# Substitutions in a minibinder against a Corynebacterium iron-sulfur cluster assembly accessory protein

A phenylalanine, set beside a proline on a short helix, is the landmark of this binding site on an iron-sulfur cluster assembly accessory protein from Corynebacterium. Two lysines precede the pair, while neighbouring strands and loops offer aliphatic side chains and exposed backbone. Every structure and outcome described here is computed, with no laboratory measurement behind it.

Target sequence: MTTPTTNTGVIVTPEAVAKAKALIAQEEDGDKYFLRLAVAAGGCAGLQYRLEFQTELLDGDKIDDYDGLRFVVDKKSVPFLMGATVKFEDTLQSSGFAIENPNATGSCACGDSFN

Starting minibinder, 94 residues: SRLRRSLLRKIRVLFRMADYFGEGDLELLRLTEIRIDEIIRKVRGHRKIARRFRKAKRALRRIIRKARKGENIDDEIEDFRRELRRLERFVRRQ

A model of the two together, with the target as the first chain:
Amino acid sequence: MTTPTTNTGVIVTPEAVAKAKALIAQEEDGDKYFLRLAVAAGGCAGLQYRLEFQTELLDGDKIDDYDGLRFVVDKKSVPFLMGATVKFEDTLQSSGFAIENPNATGSCACGDSFN
Amino acid sequence: SRLRRSLLRKIRVLFRMADYFGEGDLELLRLTEIRIDEIIRKVRGHRKIARRFRKAKRALRRIIRKARKGENIDDEIEDFRRELRRLERFVRRQ
Repeated sequence: MTTPTTNTGVIVTPEAVAKAKALIAQEEDGDKYFLRLAVAAGGCAGLQYRLEFQTELLDGDKIDDYDGLRFVVDKKSVPFLMGATVKFEDTLQSSGFAIENPNATGSCACGDSFN
Repeated sequence: SRLRRSLLRKIRVLFRMADYFGEGDLELLRLTEIRIDEIIRKVRGHRKIARRFRKAKRALRRIIRKARKGENIDDEIEDFRRELRRLERFVRRQ
């Protein structure tokens, strides 16, 4: 793929972009928000995703623009997330953001924890 | 065979993580240590496999120790890669 490069190495699907923008639009100060994907210690599988709206950048953050949505991955999280996809699922069984991550080799039932 | 494939994938991920160790980022290193701990927990019933992952963990802890002091870690990173190669060969024979 001759990608349009991403600075973060993470793809955000159109459905996830649309949902994130809809959530931001509910906020009075929505133009200050970006969506961050990070990896932290914790959860039942040892590592967990943090997908959060935030207003403050950190040194070394990688930033992509997805149709007006600022999407951010912090520097330490990049190697854990390279090639991942942020999706939004709205099915009878589940509704919410989901992460597909080729760097994850296991996950637990909570959906947000991996190793 | 399914365990073998799973372990080989986990080892490949650890090799890839090692490509990012050179800057000495302590958070990245500790998150990687957590990965190894989870693997060790999952294989605790396979003593020889668990022992070899513990050797890799000890190599990673040497990287962490030197990185905290701001020392050069290139040799320790290569030691870690060498342990992963030994581990990979062992797992392939299982």

Helix 1 of the binder lies along target P79, F80 and the loop from P102 to T105. Helix 2 runs from target K76 and F80 towards A41, A45 and L47. Each mutant is compared with the reference, the best design up to that point, and all substitutions are in the binder.

## R16Y and M17A

If R16Y and M17A are made together, the binder is predicted to bind about equally well, so neither is retained. On helix 1, position 16 exchanges a hydrogen bond to target N103 for packing against P79 and M82. A17 keeps methionine's contact with target P79 but loses F80, which binder V13 now meets. These gains and losses may offset one another.

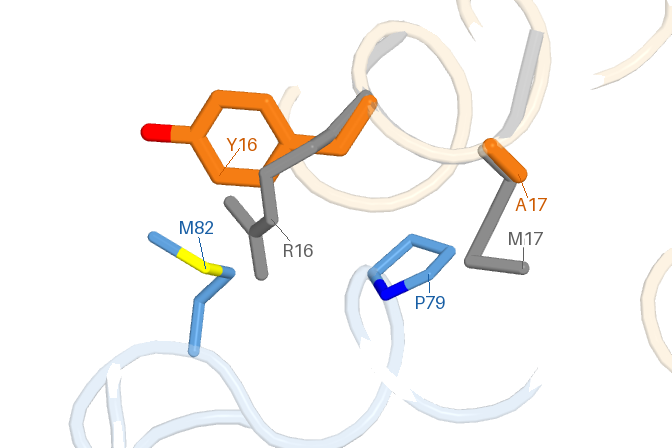
R16Y and M17A near target P79 and M82, with the old binder laid onto the new pose, old side chains in gray, new ones in orange and target residues in blue. Each close-up shows one of several predicted models, with close polar atoms joined by dashes; the text follows the consensus of the predictions, so the two can differ.

## L31Q and E38Y

Predicted binding with L31Q and E38Y is far worse than that of the reference. On helix 2, L31 sits among target A40, A41, L47, K76 and F80, while E38 lies against A45, G46 and N115. The mutant cannot be placed reliably. A polar amide in leucine's largely hydrophobic surroundings is a plausible cost, but the tyrosine may contribute too.

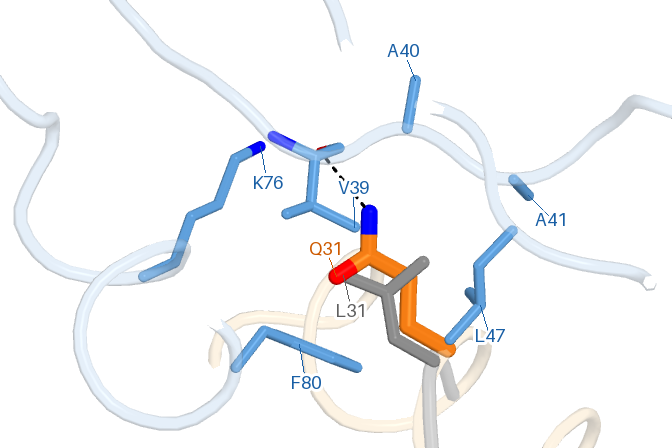
L31Q with target V39, A40, A41, L47, K76 and F80.

## K10E

Applied to this binder, K10E is predicted to be detrimental. K10, on helix 1, rests against target T105 and hydrogen bonds to it. The mutant's pose is uncertain, so its contacts offer no explanation, although a carboxylate might sit poorly near the loop's backbone carbonyls.

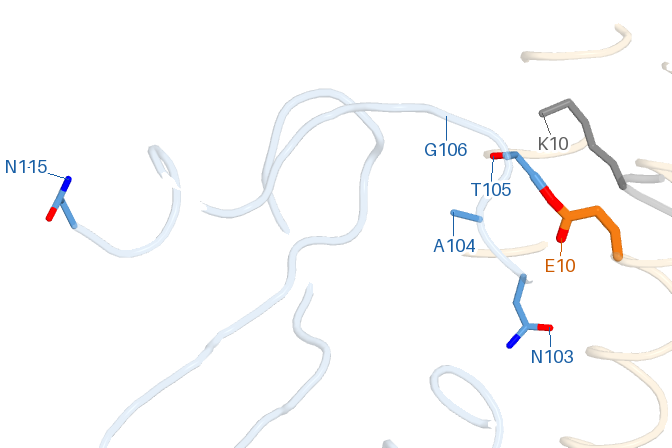
K10E with target N103, A104, T105, G106 and N115.

## R35Y

With R35Y, predicted binding goes up sharply, and this mutant becomes the reference. R35, on helix 2, hydrogen bonds to the target backbone at N103 and N115. Tyrosine preserves the N103 bond and adds packing against L47, F80, T105 and F114. The ring probably succeeds by filling a hydrophobic space while still presenting a polar tip to the loop. On helix 1, R16 gains a hydrogen bond to the backbone of target P79, and K10 shifts its bond from target T105 to the A104 backbone.

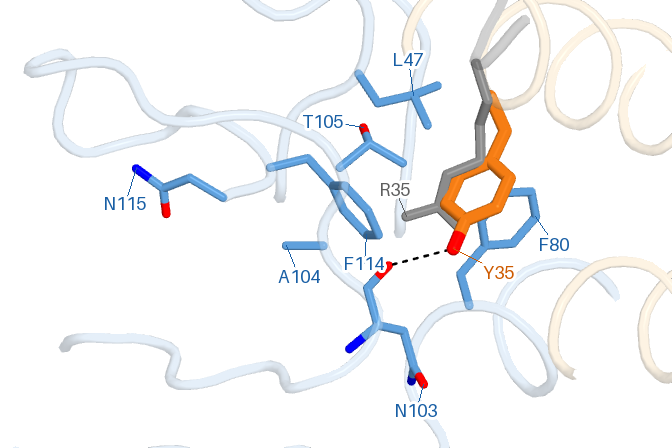
R35Y among target L47, F80, N103, T105, F114 and N115.

## E23P and E27K

With E23P and E27K introduced, modelled affinity falls steeply. The two glutamates form salt bridges with target K75 and K76, respectively, and neither replacement holds a lasting contact. Binder Y35 also loses target F114. Lysine probably repels K76, and proline may distort the end of helix 1, but their effects cannot be separated.

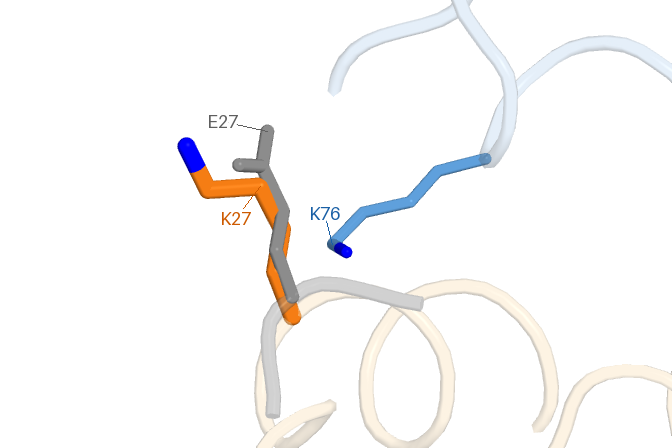
E27K and target K76.

## E38Y

If E38Y is made alone, the binder is expected to bind less well. Tyrosine keeps glutamate's contact with target A45, reaches N115 and hydrogen bonds to T105. However, binder L31 loses target L47, Y35 loses target T105, and K10 loses its bond to target A104. The bulky ring seems to make its contacts at the expense of more useful ones.

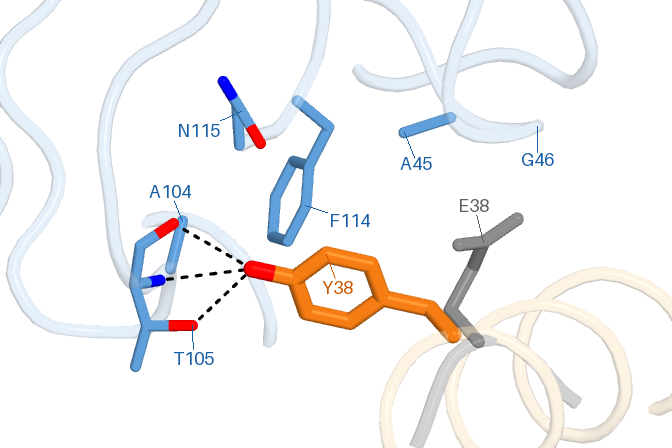
E38Y with target A45, G46, T105, F114 and N115.

## E38Q

Computed binding for E38Q is about equal to that of the reference, which keeps E38. Glutamine retains target A45, adds packing against L47 and T105, and hydrogen bonds to T105 and the A45 backbone. These extra contacts bring no evident advantage. The charge appears dispensable here, and unlike tyrosine, glutamine leaves the packing of binder L31 and Y35 intact.

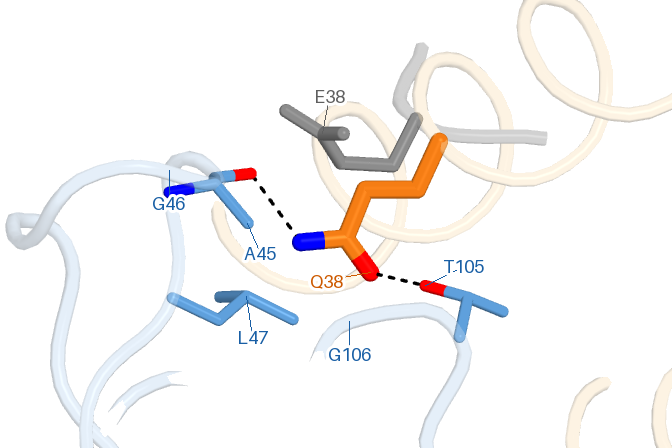
E38Q with target A45, G46, L47, T105 and G106.

## E27Q

E27Q is predicted to be detrimental to binding. Glutamine on helix 2 still lies against target K76, but the salt bridge is gone, and no other contact changes. Because the side chains are similar in size, the result points to a need for negative charge, in contrast with the same exchange at position 38.

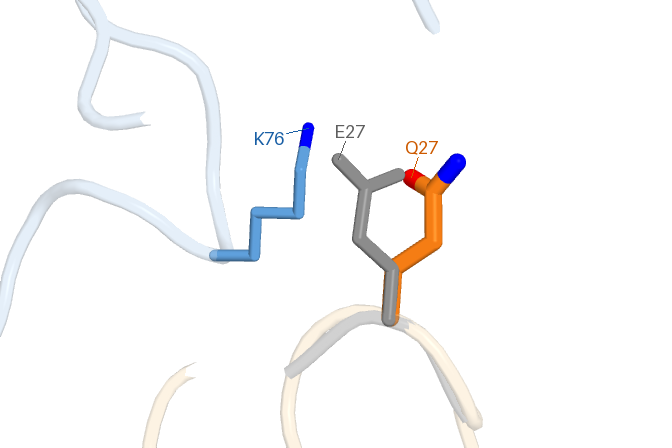
E27Q and target K76.

## T32Q

With T32Q, predicted binding goes down. Both threonine and glutamine only graze target F80 from helix 2, but in the mutant the adjacent L31 loses its contact with target L47. The longer side chain may therefore act indirectly, by unsettling its neighbour.

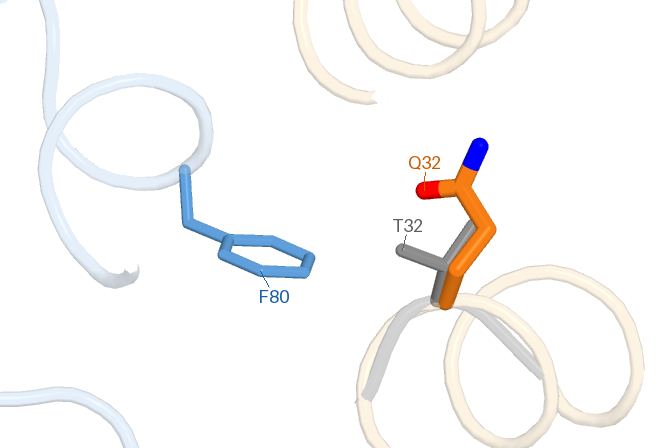
T32Q and target F80.

## L28Q

With L28Q introduced, modelled affinity holds roughly steady, and the reference keeps leucine. At this stage L28, on helix 2, packs only against target K76. Glutamine maintains that contact and adds a hydrogen bond to the K76 backbone, which perhaps compensates for its lower hydrophobicity.

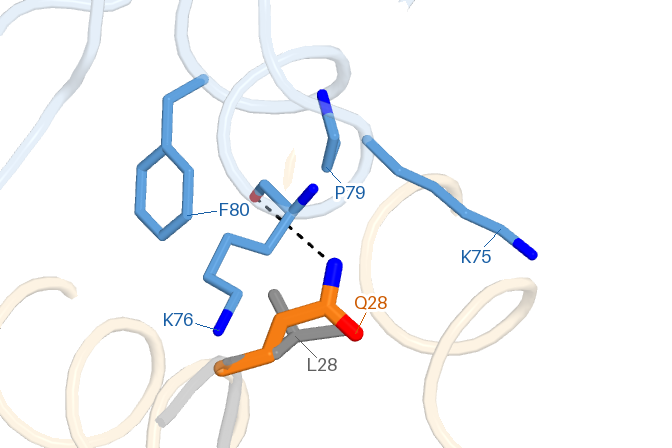
L28Q with target K75, K76, P79 and F80.

## K10Q and R16M

If K10Q and R16M are made together, the binder is predicted to bind better, and both are carried forward. Q10 keeps the hydrogen bond to the backbone of target A104 but no longer touches T105. M16 stays against target P79, without arginine's backbone bond there or, in this pose, its contact with M82. Elsewhere, binder V13 meets target P79, and binder D25 forms a salt bridge with target K76 as E27 loses its packing against that lysine. Removing two positive charges may suit this largely uncharged stretch of the target, but neither substitution can be credited alone.

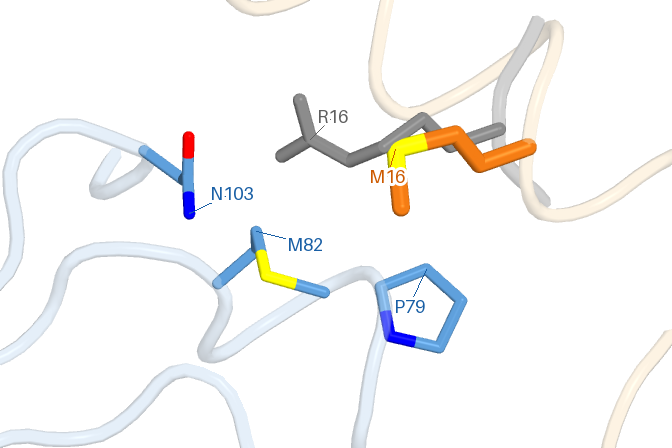
R16M with target P79, M82 and N103.

## M17A

Predicted binding for M17A alone is better than that of the reference, which it replaces. Alanine retains target P79 and gives up F80, while binder L28 gains contact with F80. The smaller side chain may let the helices settle more favorably around the ring. The same substitution makes no net difference when paired with R16Y in the starting design, so its benefit seems to depend on the surrounding residues.

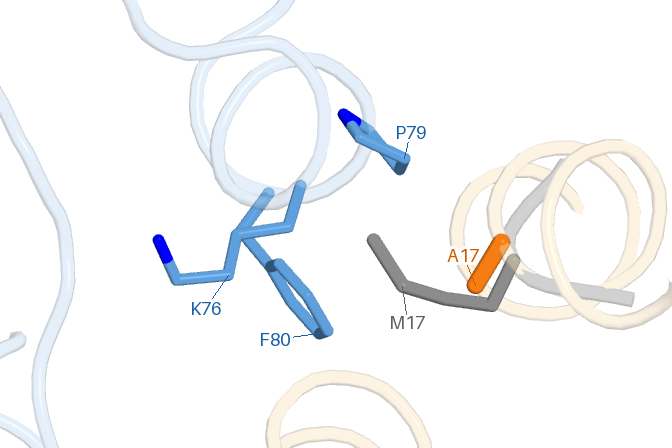
M17A with target K76, P79 and F80.

## Q10N

Applied to this binder, Q10N is predicted to be neutral, and Q10 stays. The shorter amide hydrogen bonds to the target backbone at N103 instead of A104, suggesting that either attachment to the loop serves.

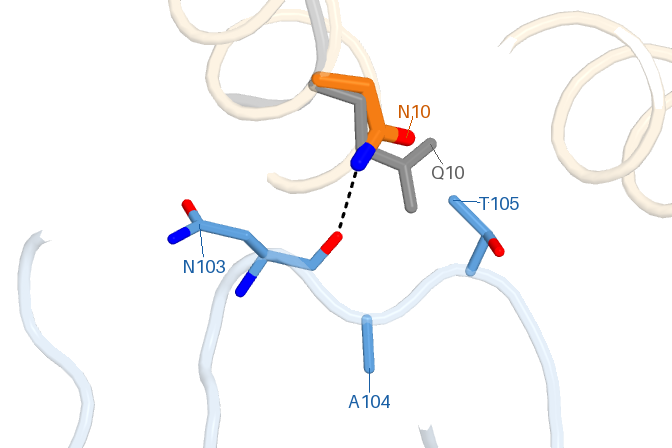
Q10N with target N103, A104 and T105.

## V13A

With V13A, expected binding goes down. V13, on helix 1, fits against target P79, F80 and N103, whereas alanine scarcely reaches P79. Binder Y35 also loses its bond to the target N103 backbone and its contact with F114. Valine's branched side chain probably both fills space and steadies the arrangement around the tyrosine.

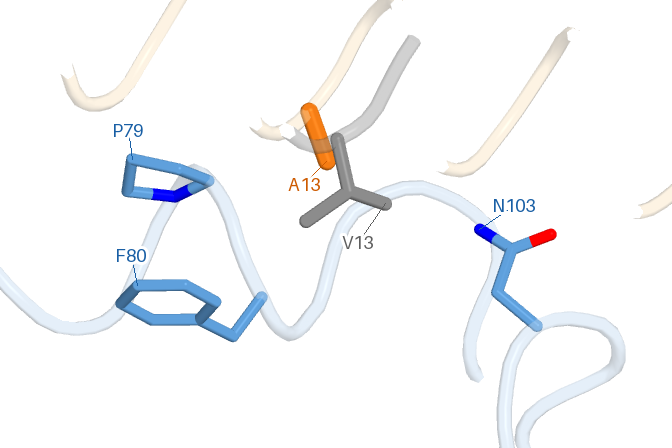
V13A with target P79, F80 and N103.

## M16W

With M16W introduced, computed affinity is little changed, and methionine is retained. In the current reference M16 touches both target P79 and M82, and tryptophan covers the same pair. The position apparently has room for a large ring but gains little from it.

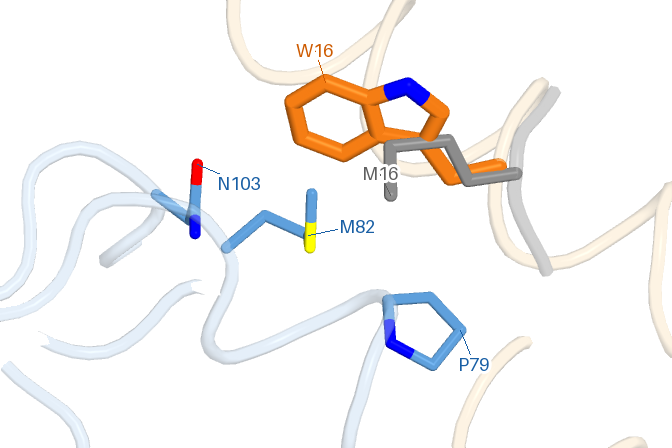
M16W with target P79, M82 and N103.

## R41T

If R41T is made, the binder is predicted to bind about as well as before, and the reference is unchanged. Neither side chain at this helix 2 position makes a persistent contact with the target, which probably explains the indifference.

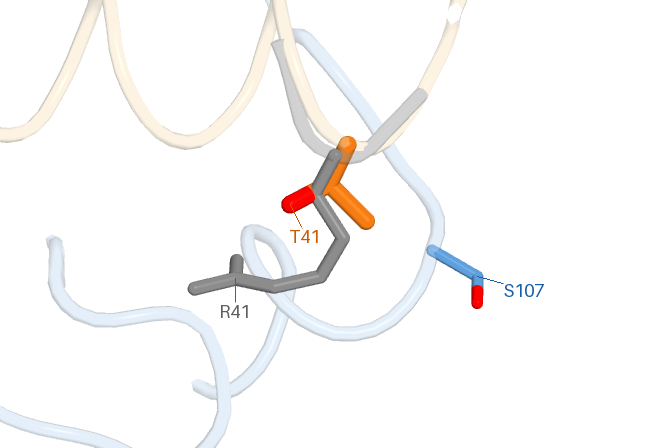
R41T and target S107.

## The design with K10Q, R16M, M17A and R35Y

The best design overall carries these four substitutions. Its interface is modelled with confidence, and it is predicted to bind far better than the starting design.

Final sequence: SRLRRSLLRQIRVLFMAADYFGEGDLELLRLTEIYIDEIIRKVRGHRKIARRFRKAKRALRRIIRKARKGENIDDEIEDFRRELRRLERFVRRQ

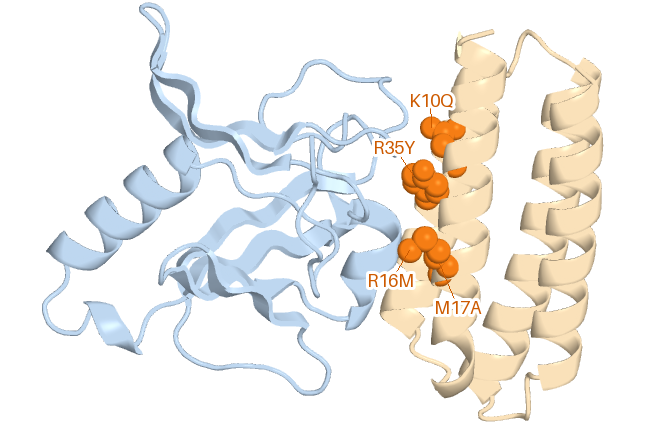
The whole final complex, with the target in pale blue, the binder in pale orange and the side chains changed by K10Q, R16M, M17A and R35Y as orange spheres.

## What the target asks of a binder

The predictions favor a hydrophobic centre over target P79, F80 and L47. Tyrosine at binder position 35 gives the largest single gain, combining ring packing with a hydrogen bond to the target N103 backbone. Around it, the binder does best with valine at 13, leucine at 31 and, in the final context, a small alanine at 17. Binder I34 extends the packing to target A41 and L47, although no mutant tests it.

At the edge, the predictions favor acidic residues facing target K75 and K76, with direct evidence for binder E27 and only joint evidence for E23. Other binder positions are more permissive, accepting glutamine or asparagine at 10, methionine or tryptophan at 16, and glutamate or glutamine at 38.

The predictions argue against glutamate at 10, alanine at 13, loss of the negative charge at 27, glutamine at 32 and a bulky ring at 38. Proline at 23 and glutamine at 31 are also suspect, although each appears only in a double mutant.